The target is a DUF6385 domain-containing protein from Actinomycetes, possibly one domain of a longer chain. Its binding site combines a strand near the N-terminus with neighboring loops that carry aromatic and acidic side chains.

Target sequence: MRESHTAILERRNALDHDHLTEPFECAWASEATFYVYPTGPGPAVRLRAECSADGQRWVPHGADTEVAADGSGARLPLSHFDGWLRLRLSRSDDSATTVAYDVYLTLKE

Starting nanobody (VHH): QVQLVESGGGLVQAGGSLRLSCAASGFTSDIPVTAWYRQAPGKEREWVAAIFKSDGSTKYADSVKGRFTISRDNAKNTVYLQMNSLKPEDTAVYYCYVLSGGQYWGQGTQVTVSA

Predicted starting complex, target first:
């Protein structure tokens, strides 16, 4: 039976600049989903998945979504990925805020 | 502290066999996924095999299917990679990988297959 496994990529990151999560080796996994949870309402955050064959050179996966300003979380499921994954997070503005973000990657066997 | 220690690498002639071991220590929870990766000089690190605790199932990269077998000894908290019918293109540093809340890597063990 195939199970899902969760890795914590970011804990309470303020996203004070354009941020890239640590490269995560996913070649064994059949499915992957990023989850992003803000601590509350704040600037919108664009989420863009990137993939890599070598963990060093990156291209867009094509999957793209947004953490809405109202503080609801975001789910970004991925299909057709190989090797390494990371998430690029970009705030819509750089104004001062107390909002921080948790980022998880779920991987299915 | 979490540690993964690979052993069993060495020099072997083509057609030969080696068994790699990865001893895991310092993990406070179950280890649901263990895998082997390898990196040849000048090439990217590539996945080789995985074993899942949930049902003991295994997965293999196409390049090693039928030649390599991953297995696990839960009592020793050790994962093995039995490598048979070795080819020069199997020459690489072999790394143990564990997923347990995050990803963890060993320091690697060199495998060299001479023609």
């Amino acid at each position: 039976m195939r199970e899902s496994h969760t890795a914590i990529l970011e804990r309470r990151n303020a996203l004070d600049h354009d941020h890239l999560t640590e490269p995560f080796e996913c070649a064994w996994a059949s499915e992957a989903t990023f989850y992003v949870y803000p601590t509350g309402p704040g600037p919108a955050v664009r989420l863009r998945a990137e993939c890599s064959a070598d963990g060093q050179r990156w291209v867009p996966h094509g999957a793209d979504t947004e953490v809405a300003a109202d503080g609801s979380g975001a789910r970004l499921p991925l299909s057709h990925f190989d090797g390494w994954l990371r998430l690029r997070l970009s705030r819509s503005d750089d104004s001062a805020t107390t909002v921080a973000y948790d980022v998880y990657l779920t991987l299915k066997e | 502290q979490v540690q993964l220690v690979e052993s069993g690498g060495g020099l072997v002639q083509a057609g030969g066999s080696l068994r790699l071991s990865c001893a895991a220590s310092g993990f406070t929870s179950d280890i649901p996924v263990t895998a082997w990766y390898r990196q040849a000089p000048g090439k990217e690190r590539e996945w080789v095999a995985a074993i899942f605790k949930s049902d003991g199932s295994t997965k293999y990269a196409d390049s090693v299917k039928g030649r390599f077998t991953i297995s696990r000894d839960n009592a020793k908290n050790t994962v093995y990679l039995q490598m048979n019918s070795l080819k020069p293109e199997d020459t690489a540093v072999y790394y143990c990988y564990v997923l347990s809340g995050g990803q963890y890597w060993g320091q690697g063990t060199q495998v060299t297959v001479s023609a």

Residues are numbered sequentially along each chain, not by an antibody scheme. All structures and binding outcomes here are computed, and none is measured.

The nanobody's CDR1 lies against target H5, CDR2 faces target E3 and E109, and CDR3 reaches target I8, F24, E25 and W28. Framework residues add contacts with target E25, A27, W28 and D54. Each step makes substitutions in the reference, the best design so far.

The first step is S54R in CDR2, where the serine rests against target E3 and hydrogen-bonds to target E109. Predicted binding is essentially unchanged, and the reference stays. The arginine forms a salt bridge with E3 but gives up the E109 bond, so one polar contact may simply offset another.

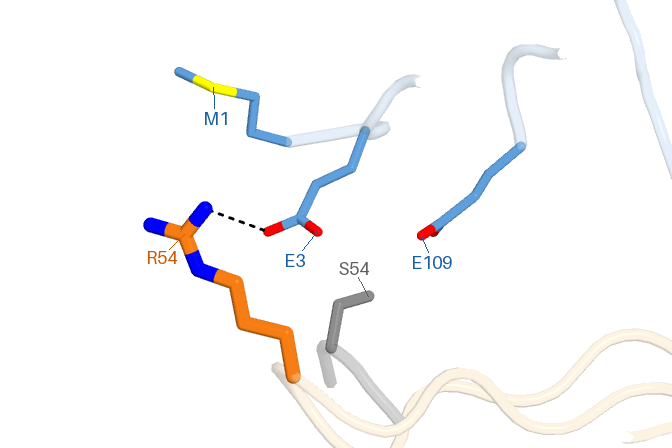
S54R near target M1, E3 and E109, with the old side chain in gray, the new one in orange and target residues in blue. The close-ups each come from a single predicted structure, whose polar contacts are dashed; the text counts only contacts that most of the models share.

S57N changes a CDR2 serine that has no steady contact with the target. Predicted affinity increases, making this the reference. The asparagine only grazes target E109, but binder S54 switches its hydrogen bond to target E3, and binder K59 gains one to target S30. The benefit may be indirect, through a repositioned loop.

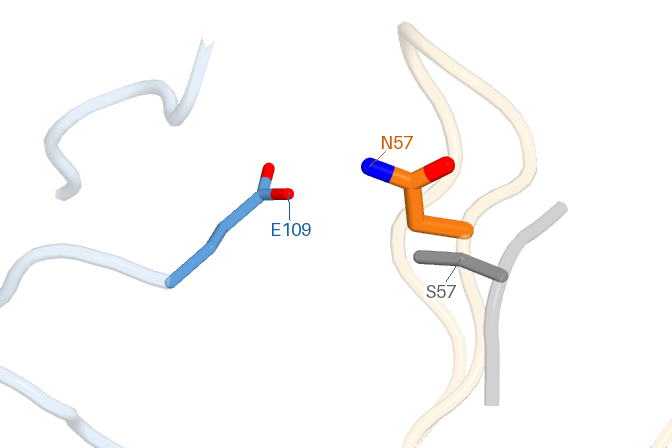
S57N beside target E109.

The next step pairs F52Y with G102Y. In CDR2, F52 lies against target W28 and E109, while G102 in CDR3 only brushes target F24. Predicted binding is much weaker, with no reliable bound arrangement, and the pair is dropped. Both substitutions add bulk, so crowding is plausible, but neither can be singled out.

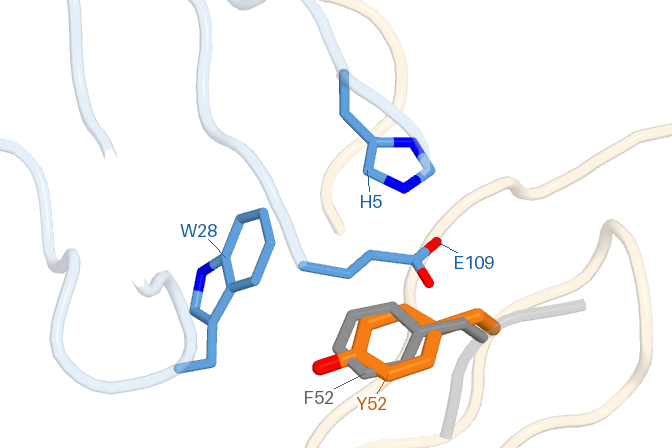
F52Y with target H5, W28 and E109.

D55S replaces a CDR2 aspartate that sits near two like charges, target E3 and E109. The variant outperforms the reference in silico and takes its place. The serine contacts E3 and hydrogen-bonds to E109, probably turning a repulsion into a useful polar contact.

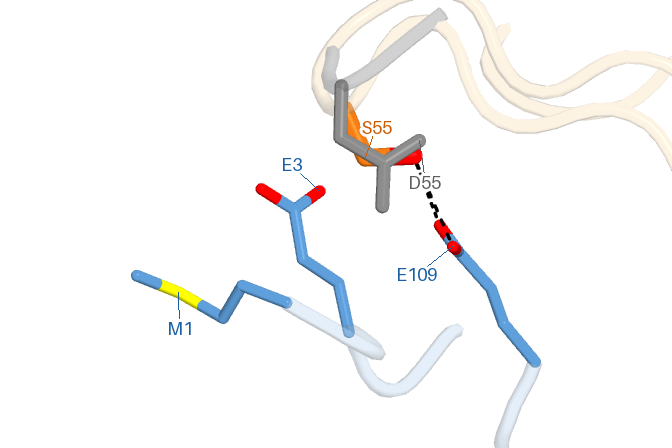
D55S with target M1, E3 and E109.

K59R alters the CDR2 lysine that hydrogen-bonds to the backbone of target W28. The substitution is computed to be unfavorable, so lysine stays. Arginine keeps that bond, but binder Y97 and Q103 lose hydrogen bonds to the backbone of target E25 and P23, respectively. The larger group may shift how the whole nanobody sits.

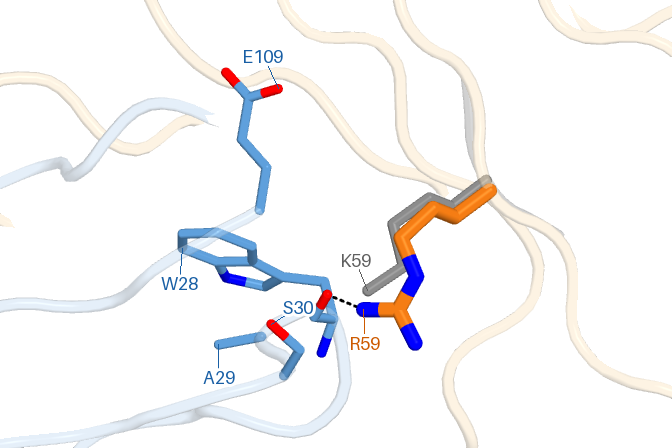
K59R with target W28, A29, S30 and E109.

P32S, G101L and Q103L come together. P32 in CDR1 makes only glancing contact with target H5. In CDR3, G101 shares a backbone hydrogen bond with target I8, and Q103 lies on target F24 while bonding to the backbone of target P23 and E25. Predicted binding is stronger, and all three enter the reference. S32 settles against H5, L101 keeps the backbone bond and adds packing with target T6 and I8, and L103 retains the F24 contact without the glutamine's bonds. Added nonpolar contact may outweigh those lost bonds, though the credit belongs to the set.

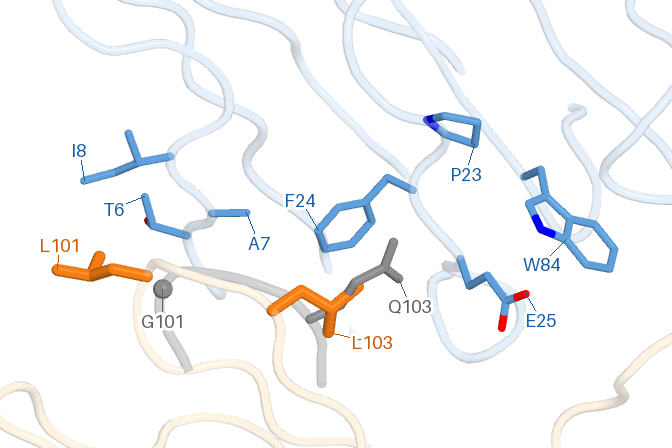
G101L and Q103L with target T6, A7, I8, P23, F24 and E25.

L103F puts an aromatic ring where the leucine meets target F24. Predicted affinity falls sharply, and leucine is retained. No dependable complex emerges, which suggests that a broad, rigid ring fits this space poorly despite its aromatic neighbor.

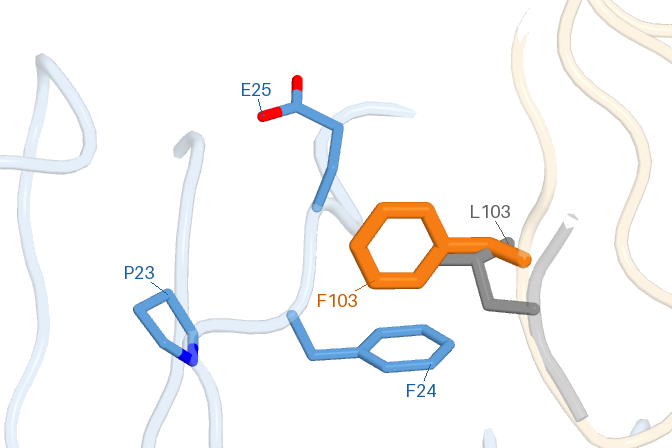
L103F with target P23, F24 and E25.

S54T and L103G change the serine that hydrogen-bonds to target E3 and the leucine on target F24. The pair underperforms badly in silico and is set aside. With the binding geometry unresolved, the cause is uncertain: glycine removes the side chain that covered F24, and threonine's extra methyl could also disturb CDR2.

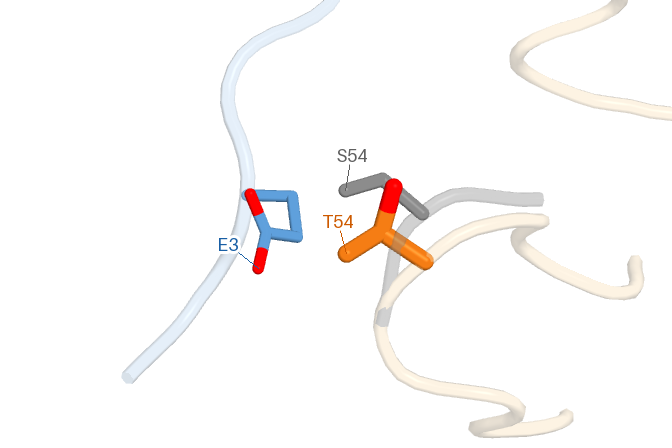
S54T beside target E3.

Another step combines F52H, K59R and L103I. F52 now contacts target H5, W28 and E109, K59 bonds to the backbone of target W28, and L103 touches target F24. Predicted binding is far weaker, leaving the reference in place. The variant has no well-defined position on the target. K59R was already unfavorable alone, and a more polar ring at 52 or a differently branched side chain at 103 may add to the cost.

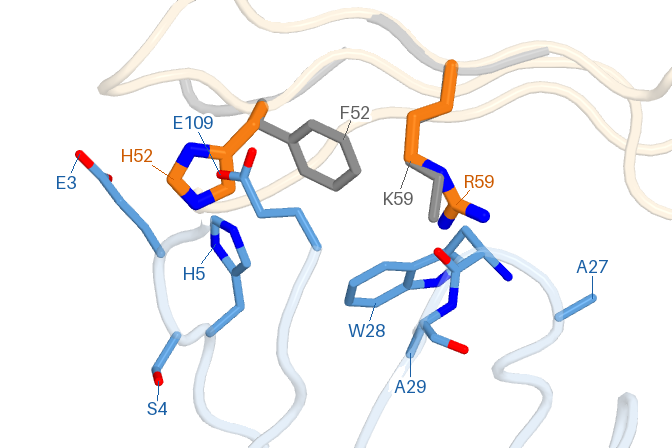
K59R and F52H laid onto the earlier design's pose, with target E3, H5, A27, W28 and E109.

S55E is joined by G102R. S55 touches target E3 and hydrogen-bonds to target E109, whereas G102 has no lasting contact. The pair is computed to be favorable and becomes the reference. R102 hydrogen-bonds to the backbone of target I8, and binder S32 gains a backbone bond to target H5. Binder N57 and the backbone of binder S54 both gain bonds to target E3. Unlike the earlier aspartate, E55 makes no steady contact, so its longer side chain may keep the charge clear of the target's acids. The new bonds could explain the gain, but the two substitutions are not separated.

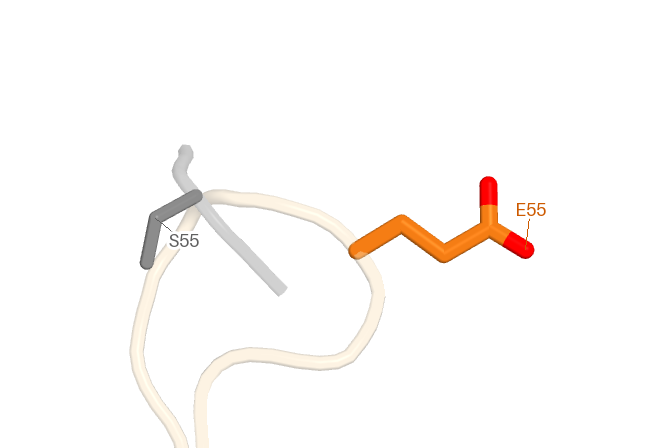
S55E with the old binder laid onto the new pose, and no target residue close enough to be drawn.

L103W places the largest side chain at the leucine's contact with target F24. Predicted affinity decreases steeply, and the reference stands. As with phenylalanine, no trustworthy complex is obtained, reinforcing the inference that aromatic bulk does not fit here.

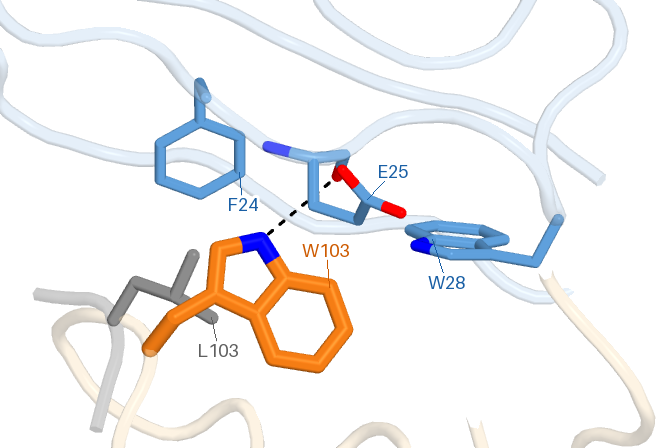
L103W with target F24, E25 and W28.

Y97G, L99G and L101F all fall in CDR3. Y97 packs against target E25 and W28, hydrogen-bonding to W28 and to the backbone of E25. L99 meets target A7 and F24, and L101 holds target I8 through packing and a backbone bond. The trio is computed to be highly unfavorable and is discarded. The nanobody finds no clear placement, plausibly because two glycines hollow out the interface, although L101F may contribute.

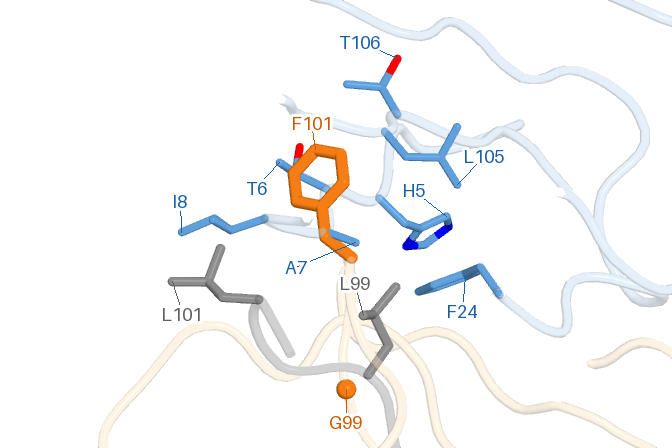
L101F and L99G laid onto the earlier design's pose, with target H5, T6, A7, I8 and F24.

S32T, F52Y and Y97R involve all three CDRs. S32 lies on target H5 and bonds to it through the backbone, F52 contacts target H5, W28 and E109, and Y97 engages target E25 and W28. Predicted binding is again much weaker, and none is kept. The bound arrangement is too uncertain to read. Altering two aromatic partners of W28 at once is a possible cause.

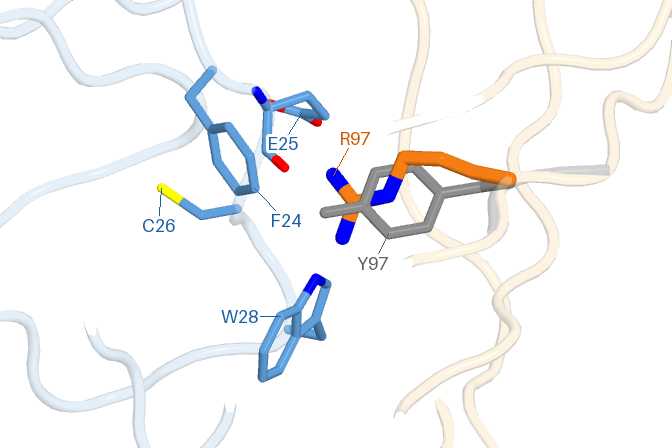
Y97R laid onto the earlier design's pose, with target F24, E25, C26 and W28.

K53H and L103K change a CDR2 lysine whose backbone bonds to target E3 and the leucine on target F24. The variant underperforms in silico, so the reference holds. K103 keeps the F24 contact, bonds to the backbone of target P23 and forms a salt bridge with target E25. However, H53 has no steady contact, the recently gained bonds from binder S32, S54 and N57 disappear, and binder E55 approaches target E3. Those costs appear to outweigh the salt bridge.

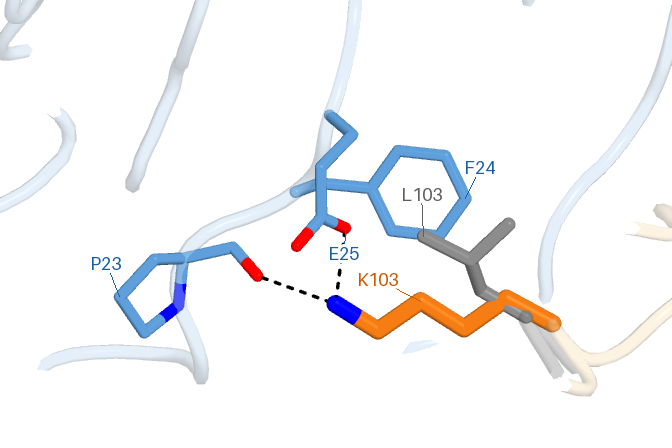
L103K with target P23, F24 and E25.

S32D, S54E and N57A replace three hydrogen-bonding residues: S32 bonds to target H5, S54 to target E3, and N57 to target E3 and E109. Predicted affinity drops greatly, and the set is rejected. D32 still touches H5 but loses the bond, A57 scarcely reaches E109, and E54 sits close to both glutamates. Lost bonds and charge repulsion probably act together.

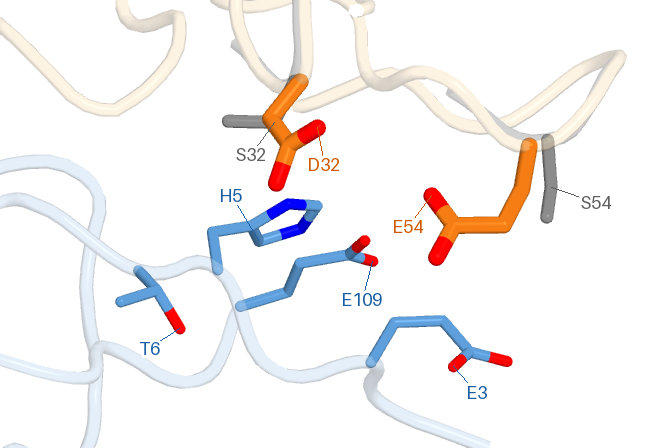
S54E and S32D with target E3, H5, T6 and E109.

L99I swaps the CDR3 leucine against target A7 and F24 for its isomer. The substitution is computed to be strongly unfavorable, so L99 remains. No convincing complex is found. Isoleucine is similarly hydrophobic but branches nearer the backbone, suggesting that shape matters here.

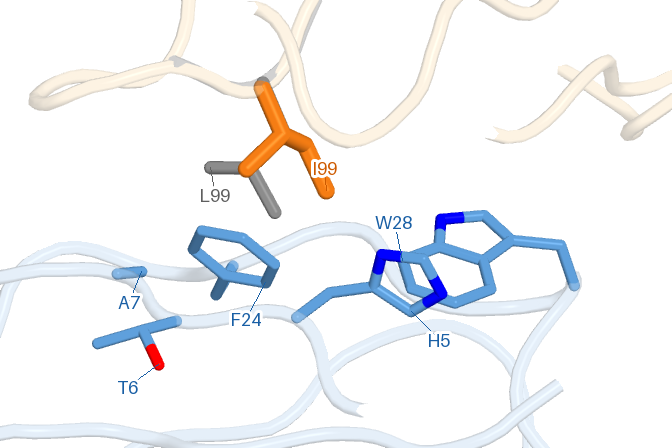
L99I laid onto the earlier design's pose, with target H5, T6, A7, F24 and W28.

V33T changes the CDR1 valine that contacts target H5 and W28. Predicted binding is far weaker, and valine is kept. The threonine still touches W28 and hydrogen-bonds to H5, while binder Y37 gains a bond to target E25. These contacts do not explain so large a loss, though a hydroxyl may be costly to bury between the two rings.

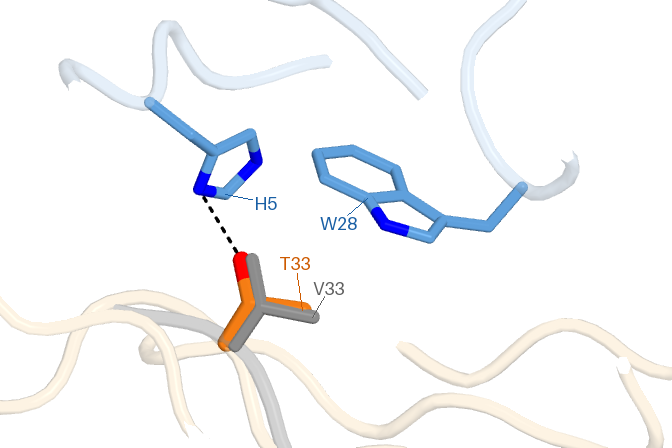
V33T with target H5 and W28.

The best design overall is the reference established by S55E and G102R, with far stronger predicted binding than the starting nanobody. Relative to the start, it carries P32S, D55E, S57N, G101L, G102R and Q103L.

Final sequence: QVQLVESGGGLVQAGGSLRLSCAASGFTSDISVTAWYRQAPGKEREWVAAIFKSEGNTKYADSVKGRFTISRDNAKNTVYLQMNSLKPEDTAVYYCYVLSLRLYWGQGTQVTVSA

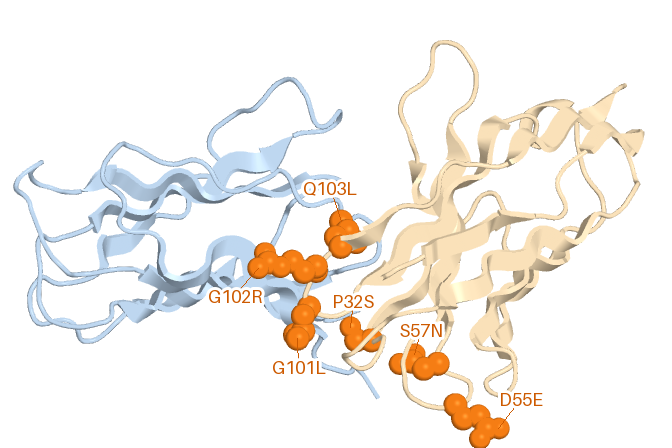
The whole final complex, with the target in pale blue, the binder in pale orange and side chains that differ from the start as orange spheres.

Against this target, the predictions favor a closely fitted nonpolar center. Binder V33, W47, F52 and Y97 surround target W28, while leucines at binder 99, 101 and 103 cover target A7, I8 and F24. Hydrogen bonds line the edges: binder S32 to target H5, S54 and N57 to the acidic patch of target E3 and E109, K59 to the backbone of target W28, and L101 and R102 to the backbone of target I8.

The predictions disfavor aromatic rings at binder 103, isoleucine at 99, threonine at 33 and arginine at 59. They also suggest keeping acidic side chains clear of target E3 and E109, and preserving the aromatics at binder 52 and 97, though those two were only changed in combination. Neither variant with a new salt bridge improves predicted binding, so fit and a preserved hydrogen-bond network are the better guides.